The starting design is a nanobody that sits against the β-strands of a metalloprotease from Amnibacterium, possibly a single domain of that enzyme.

Target: MSVLRVVVTRSGGFAGLTATTEVDDPDEAERITEAVHRAAGSPAGNRRDDFVYEFTIVTTTETEHVELTGAQVPAEVRARLR

Starting nanobody: QVQLVESVGGLVQPGDSLRLSCAASGPTFSNLSMAWFRQVPGKEREFVSHITRLGRPIYADSVEGRFTISRDSAKRTVYLQMNTLAPEDTAAYYCAASSAKIVRIRKPESYDSWGQGTLVTVSS

Backbone model:
């Protein structure tokens, strides 16, 4: 299974703002996907004032949607959303 | 454990539009991602569209540009606007929902709740 791209959407914060970015570089998309899958295996935490991150992971065989809280999200993903 | 009720489908002509709705009852609507699938007799259910909890739509290639999925939290309803309908769109359309944090969007097995289906017929 080869990761083709990842779309990341952050929602929340004080104004309820939404930000979206697309990672089209396959190597970066692969690294983000691995980090996201590791994070999804951890407890999500329960912070209510944190951001919610949605990941749409497009591979050669499937499309996967993963939701993480800001506490779970790797720093390199967080830095991609400005 | 959530109940899903699709609107009545219909018989339409090629090029027509039709809007389906799916009302959800039970647990909090905001916890659900929602999808539409369709099925022609003798074939497996085919993915049509998905909408995430945050309202981000995803489409099958065969319908992208013609169909639009949306959700209305106040009405606890998801919609499928079907434009430029063709005979190959004839199918039973099913609304589906998942409360999971990880969803394989195109896989029926990722959805834990289903409507009973509604027939859309596009005349040939």
């Amino acid at each position: 299974m080869s990761v083709l791209r990842v779309v990341v959407t952050r929602s929340g914060g004080f104004a309820g703002l939404t930000a979206t970015t697309e990672v089209d570089d396959p190597d970066e998309a692969e690294r983000i996907t691995e980090a996201v899958h590791r994070a999804a295996g951890s407890p999500a935490g329960n912070r209510r004032d944190d951001f919610v991150y949605e990941f749409t992971i497009v591979t050669t065989t499937e499309t996967e949607h993963v939701e993480l809280t800001g506490a779970q999200v790797p720093a390199e993903v967080r830095a991609r959303l400005r | 454990q959530v109940q899903l009720v699709e609107s009545v489908g219909g018989l339409v002509q090629p090029g027509d539009s039709l809007r389906l709705s799916c009302a959800a009852s039970g647990p909090t609507f905001s916890n659900l991602s929602m999808a539409w699938f369709r099925q022609v007799p003798g074939k497996e259910r085919e993915f049509v569209s998905h909408i995430t909890r945050l309202g981000r739509p995803i489409y099958a290639d065969s319908v992208e540009g013609r169909f639009t999925i949306s959700r209305d939290s106040a009405k606890r309803t998801v919609y499928l606007q079907m434009n430029t309908l063709a005979p190959e769109d004839t199918a039973a359309y099913y609304c589906a929902a998942s409360s999971a944090k990880i969803v394989r969007i195109r896989k029926p097995e990722s959805y834990d709740s289903w409507g009973q289906g509604t027939l859309v017929t596009v005349s040939s």

Numbering runs sequentially along each chain, not by an antibody scheme. In CDR3, binder Lys101, Val103 and Ile105 pair backbone to backbone with target Glu67, His65 and Thr63. In CDR2, binder Thr52 and Leu54 meet target Glu54, while Arg53 reaches target Glu67. All structures and binding effects here come from computation, not experiment. Every mutation is in the binder.

## Step 1: R104E

Problem: You need a binder at least as good as the starting design. Is the R104E variant predicted to clear that bar?

Solution: No, it falls far short. Binder Arg104, in CDR3, forms salt bridges with target Glu62 and Glu64, whereas the variant cannot be placed reliably. A carboxylate there probably repels both glutamates.

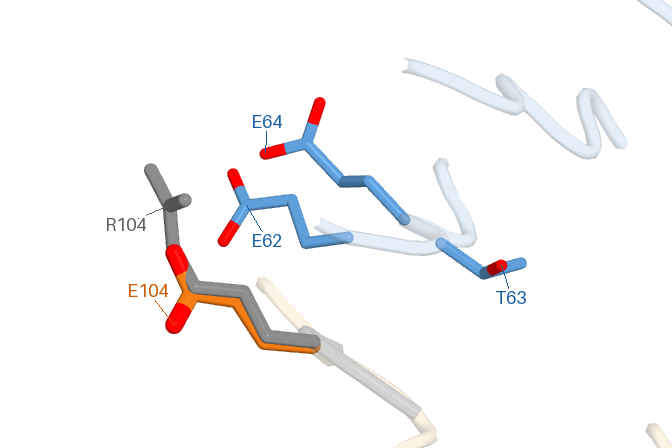
R104E, overlaid on the earlier pose near target Glu62 and Glu64, with the old side chain gray, the new orange and target residues blue. Only one of the repeated predictions is pictured each time, with dashes for its possible hydrogen bonds; some don't hold up in repeat predictions, and the text doesn't count them.

## Step 2: I102F

Problem: Does I102F leave the predicted affinity intact?

Solution: It does more: modelled affinity increases. This CDR3 position keeps touching target Glu64 and Val66 and trades Ala40 for His37. The larger ring may cover this patch better, although binder Arg104 loses its salt bridge to target Glu64. I102F is carried forward.

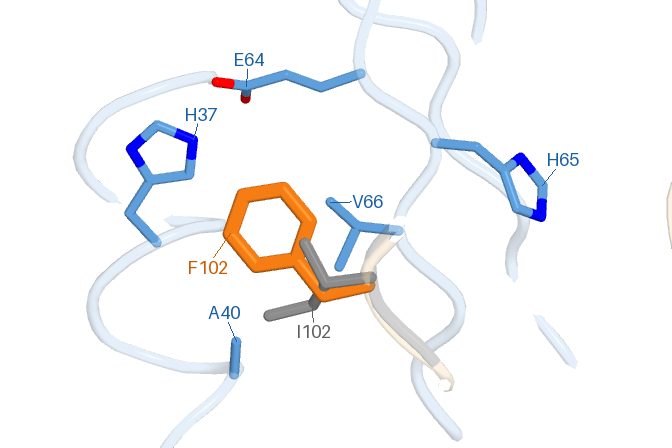
I102F with target His37, Ala40, Glu64 and Val66.

## Step 3: L54F, I58V, R104L

Problem: If L54F, I58V and R104L were made, would predicted binding suffer?

Solution: No, it would actually improve. In CDR2, Phe54 touches target Ser11 as well as Val52 and Glu54, while Val58 loses a faint contact with target Thr56. Leu104 gives up the salt bridge to target Glu62 and rests on Glu64, and binder Val103 and Ile105 gain packing. Better packing may offset the lost charge, but no single mutation can be credited. All three are kept.

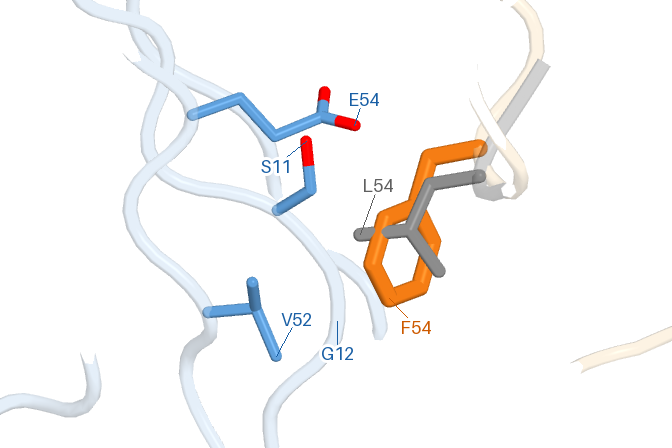
L54F with target Ser11, Val52 and Glu54.

## Step 4: R53M

Problem: Is the R53M variant expected to be at least as good as the running best?

Solution: No, it falls well short. Binder Arg53 lies against target Glu67 and forms a salt bridge with it. Methionine is long but uncharged, and the model finds no dependable pose, suggesting that the charge matters.

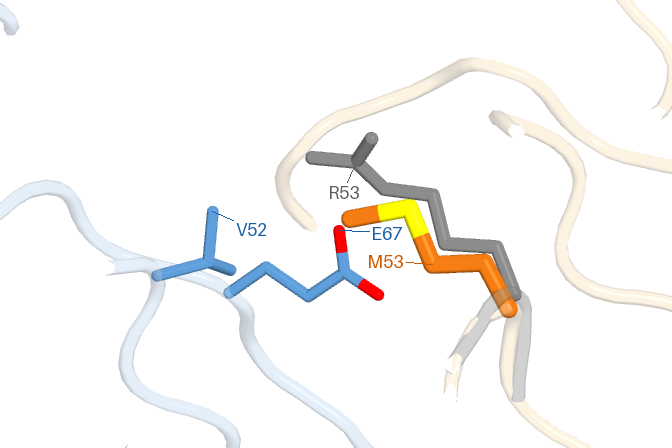
R53M with target Val52 and Glu67.

## Step 5: R56Q

Problem: Does R56Q leave the modelled affinity intact?

Solution: No, it drops. Binder Arg56, in CDR2, has a salt bridge to target Glu54 and a hydrogen bond to Thr56. Glutamine only rests against target Thr9, and binder Arg53, Val103 and Ile105 lose some packing. It apparently offers too little in place of arginine's contacts.

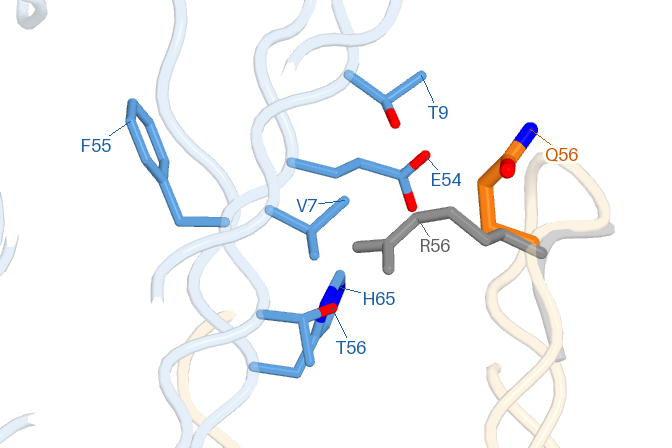
R56Q with target Thr9, Glu54 and Thr56.

## Step 6: K101L

Problem: If K101L were made, would computed binding suffer?

Solution: Yes, badly. Binder Lys101 holds target Glu67 through both its backbone and a salt bridge. With leucine the nanobody shifts: the residue pairs with target Thr69 and touches Gly45, Arg47 and Gln72, while CDR2 loses contacts. Lysine probably helps keep the strands in register.

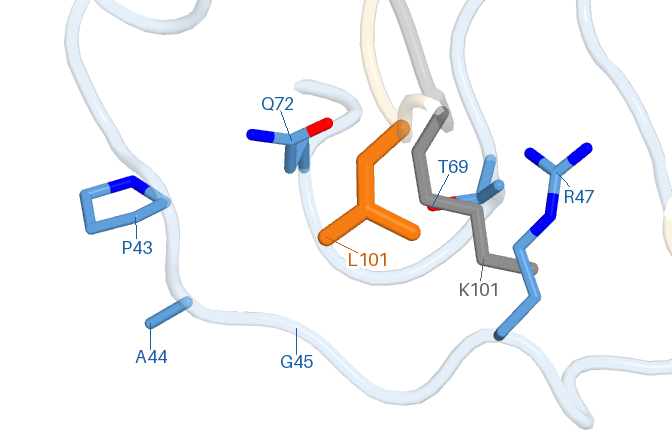
K101L with target Gly45, Arg47, Thr69 and Gln72, the old binder overlaid on the new pose.

## Step 7: T52S

Problem: Is the T52S variant predicted to reach the level of the running best?

Solution: Yes, it roughly matches it. Serine keeps the hydrogen bond to target Glu54 but loses threonine's packing against Glu54 and His65, so the methyl group seems dispensable. With no clear gain, Thr52 stays.

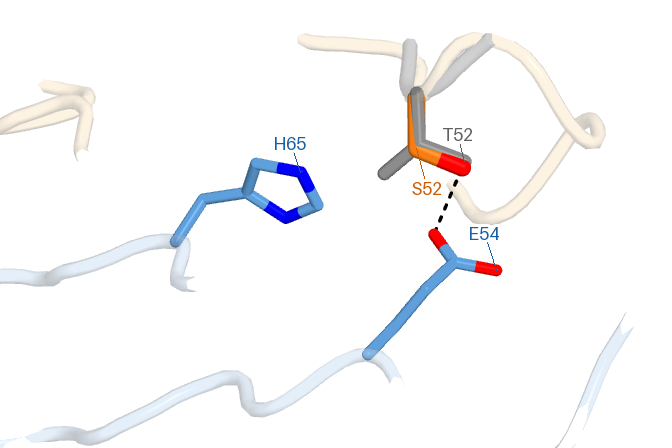
T52S with target Glu54 and His65.

## Step 8: F54S, V103Y, I105H

Problem: Do F54S, V103Y and I105H leave the predicted affinity intact?

Solution: No, it drops sharply, and no trustworthy pose emerges. Serine removes the ring lying on target Ser11, Val52 and Glu54. The other mutations replace strand-favoring, β-branched residues that pack against target His65. Any of them could be responsible.

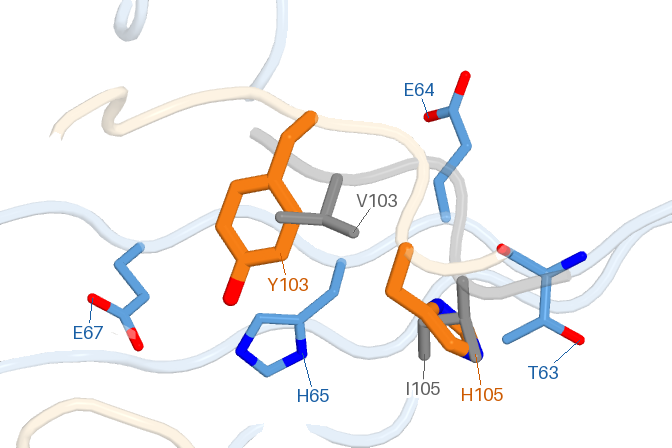
V103Y and I105H with target Thr63, Glu64, His65 and Glu67.

## Step 9: K101T, V103P, I105N

Problem: If K101T, V103P and I105N were made, would modelled binding suffer?

Solution: Yes, severely, leaving the binder's placement uncertain. These positions all pair with the target's backbone. Threonine cannot form a salt bridge with target Glu67, proline lacks the amide hydrogen for pairing with His65, and asparagine offers less hydrophobic surface near Thr63. Their separate effects are unknown.

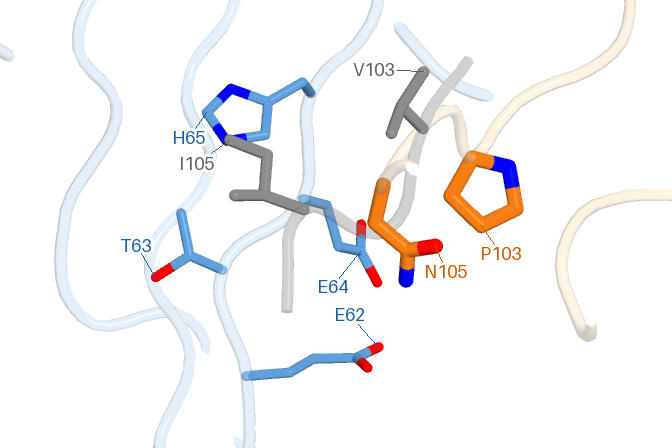
I105N and V103P with target Thr63, Glu64 and His65.

## Step 10: S33K

Problem: You need to at least equal the running best. Is the S33K variant predicted to do so?

Solution: Yes, and it surpasses it. Binder Ser33, in CDR1, has no lasting contact with the target. Lysine reaches target His65 and Glu67 and forms a salt bridge with the latter, which likely outweighs binder Leu104 leaving target Glu64. S33K is carried forward.

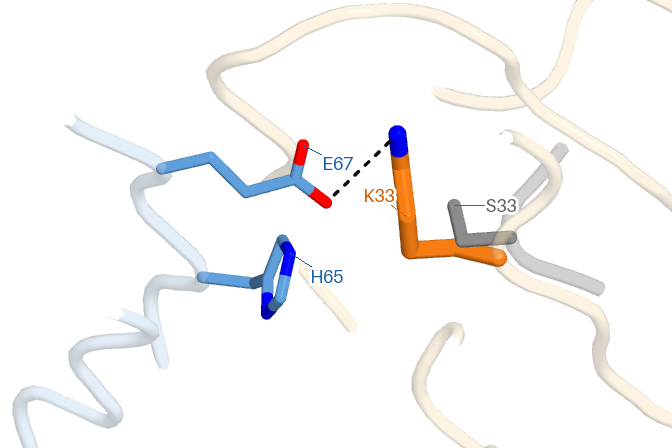
S33K with target His65 and Glu67.

## Step 11: K33N, K101L, L104F

Problem: Do K33N, K101L and L104F leave the computed affinity intact?

Solution: No, it falls steeply, with no reliable pose. Two lysines that bridge to target Glu67 disappear, and a ring replaces the leucine beside target Glu62. K101L is damaging alone in step 6, so the other mutations cannot be judged here.

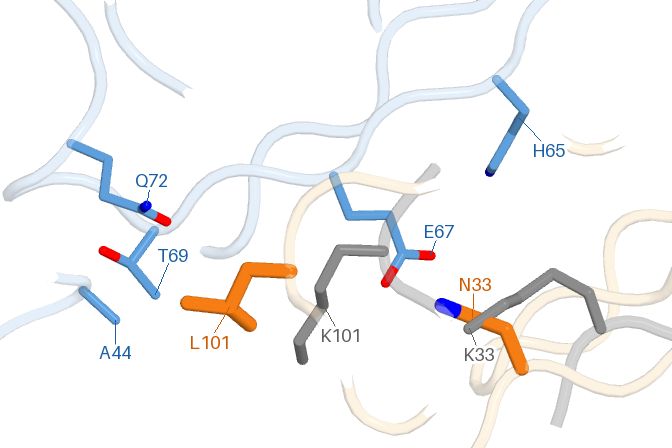
K101L and K33N with target His65, Glu67 and Thr69.

## Step 12: T52E

Problem: If T52E were made, would predicted binding suffer?

Solution: Yes, greatly. Binder Thr52 hydrogen-bonds to target Glu54 and touches His65, but the variant finds no convincing pose. With these CDR2 neighbors, glutamate may be held too close to the negative charge of target Glu54.

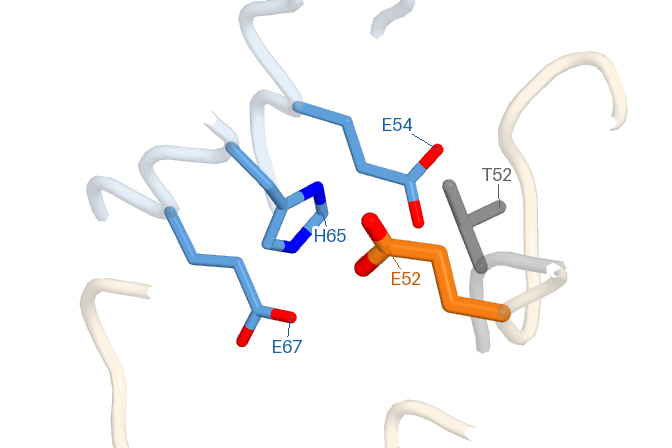
T52E, overlaid on the earlier pose, with target Glu54 and His65.

## Step 13: H50L, F102H, I105H

Problem: Is a variant with H50L, F102H and I105H expected to match the running best?

Solution: No, it falls far short. In CDR2, Leu50 loses a marginal contact with target His65. His102 keeps its packing and adds a hydrogen bond to target Glu64. His105 stays paired with target Thr63 but no longer packs against Glu64 or His65, and binder Arg106 loses its hydrogen bond to Thr63. The new polar contact seems not to repay these losses.

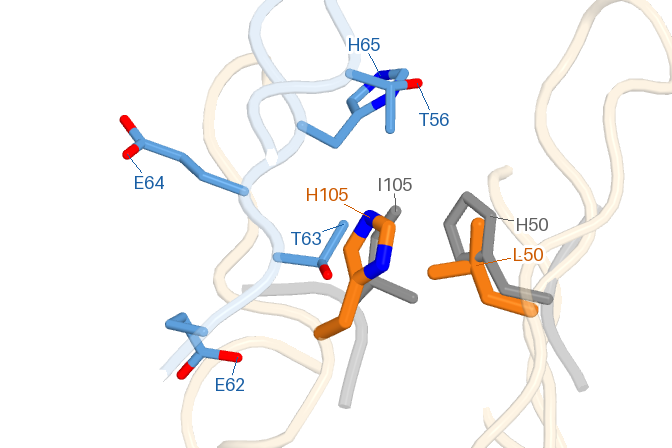
I105H and H50L with target Thr63, Glu64 and His65.

## Step 14: F102R, L104F, I105F

Problem: Do F102R, L104F and I105F leave the modelled affinity intact?

Solution: No, it drops heavily. Arg102 gains a hydrogen bond to target His37 and a salt bridge to Glu64, Phe104 moves from target Glu62 to Glu64, and Phe105 also reaches Thr56. Binder Lys107 bridges to target Glu62, but Lys101, Val103 and Arg106 lose contacts. Bulk may strain the paired strand, though the contacts do not explain so large a fall.

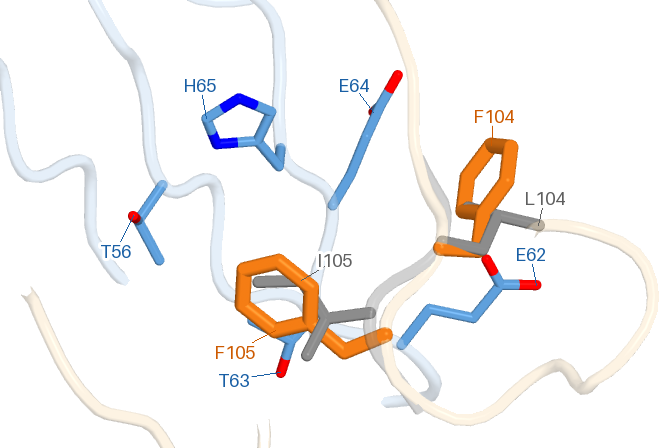
I105F and L104F with target Thr56, Glu62, Glu64 and His65.

## Step 15: T52E, F54A, R56F

Problem: If T52E, F54A and R56F were made, would predicted binding suffer?

Solution: No, it would actually improve. Binder Glu52 hydrogen-bonds to target Thr9, despite lying near the like charge of Glu54. Ala54 touches target Thr9, and the backbones of binder Arg53 and Ala54 hydrogen-bond to target Glu54. Phe56 trades a hydrogen bond to target Thr56 for packing against it and keeps the Val7 contact.

T52E alone is harmful in step 12, so context matters: the smaller alanine may let CDR2 settle closer and give glutamate another partner. All three are carried forward.

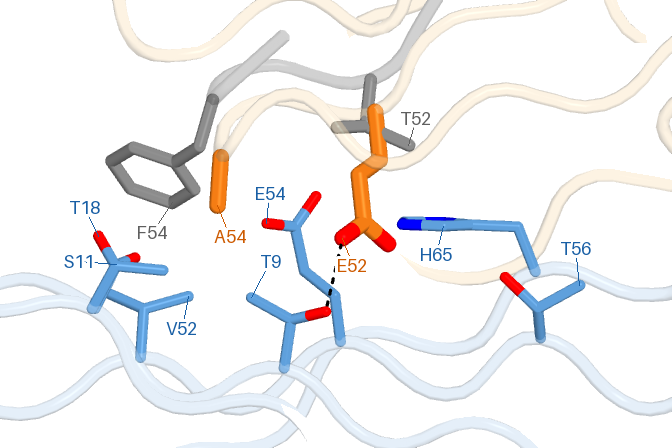
F54A and T52E with target Thr9, Ser11 and Glu54.

## Step 16: A54I, F56L, F102L

Problem: Is a variant with A54I, F56L and F102L predicted to equal the running best?

Solution: No, it falls well short. Ile54 touches target Ser11 but loses Thr9 and the backbone bond to Glu54, while binder Glu52 switches from target Thr9 to His65. Leu56 retains only target Val7, and Leu102 only Val66. A displaced CDR2 and the loss of the rings may both contribute.

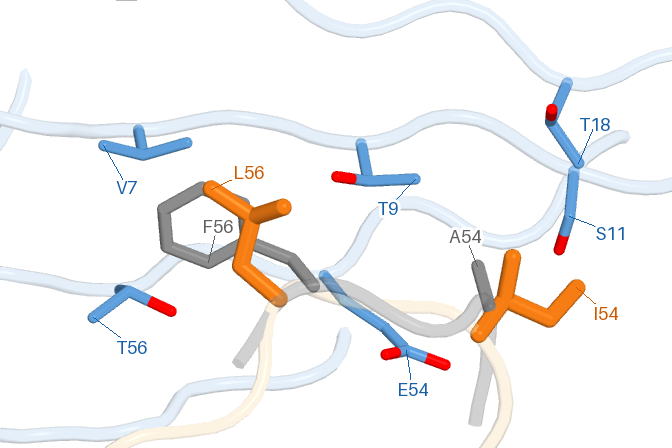
A54I and F56L with target Val7, Thr9, Ser11, Glu54 and Thr56.

## Step 17: A54M, F56S, R106N

Problem: Do A54M, F56S and R106N leave the computed affinity intact?

Solution: No, it drops sharply, and the pose becomes uncertain. Methionine may crowd target Thr9, serine removes the ring covering Val7 and Thr56, and asparagine may be too short to reach Thr63. The blame cannot be divided.

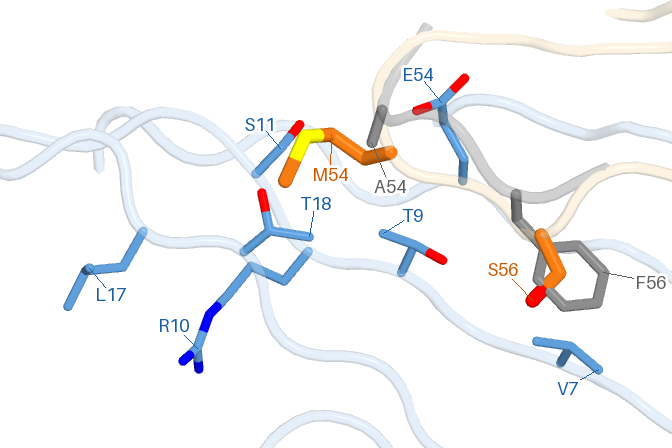
A54M and F56S, overlaid on the earlier pose, with target Val7, Thr9 and Glu54.

## What the target wants

The best design overall comes from step 15 and carries S33K, T52E, L54A, R56F, I58V, I102F and R104L. Its interface is confidently modelled, and it is predicted to bind far better than the start.

Final nanobody: QVQLVESVGGLVQPGDSLRLSCAASGPTFSNLKMAWFRQVPGKEREFVSHIERAGFPVYADSVEGRFTISRDSAKRTVYLQMNTLAPEDTAAYYCAASSAKFVLIRKPESYDSWGQGTLVTVSS

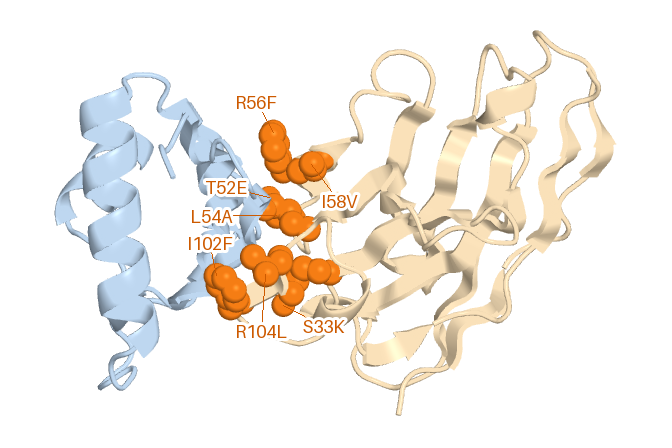
The final complex, with the target pale blue, the binder pale orange and side chains that differ from the start as orange spheres.

The predictions favor positive charge around target Glu67, supplied by binder Lys33, Arg53 and Lys101. They also favor CDR3 paired with the target strand from Thr63 to Glu67, with β-branched Val103 and Ile105 against His65, aromatic Phe102 over Val66, and Arg106 bonded to Thr63, although the evidence for 103, 105 and 106 comes only from combined mutations. Binder position 104 accepts arginine or leucine.

In CDR2, the favored set is Glu52, a small Ala54 and an aromatic Phe56, facing target Val7, Thr9, Glu54 and Thr56. With phenylalanine at 54 and arginine at 56, position 52 instead prefers threonine or serine.

The predictions argue against removing the charge at binder positions 53 or 101, placing glutamate at 104 or glutamine at 56, replacing the strand-pairing residues together, and introducing Glu52 without its accompanying mutations.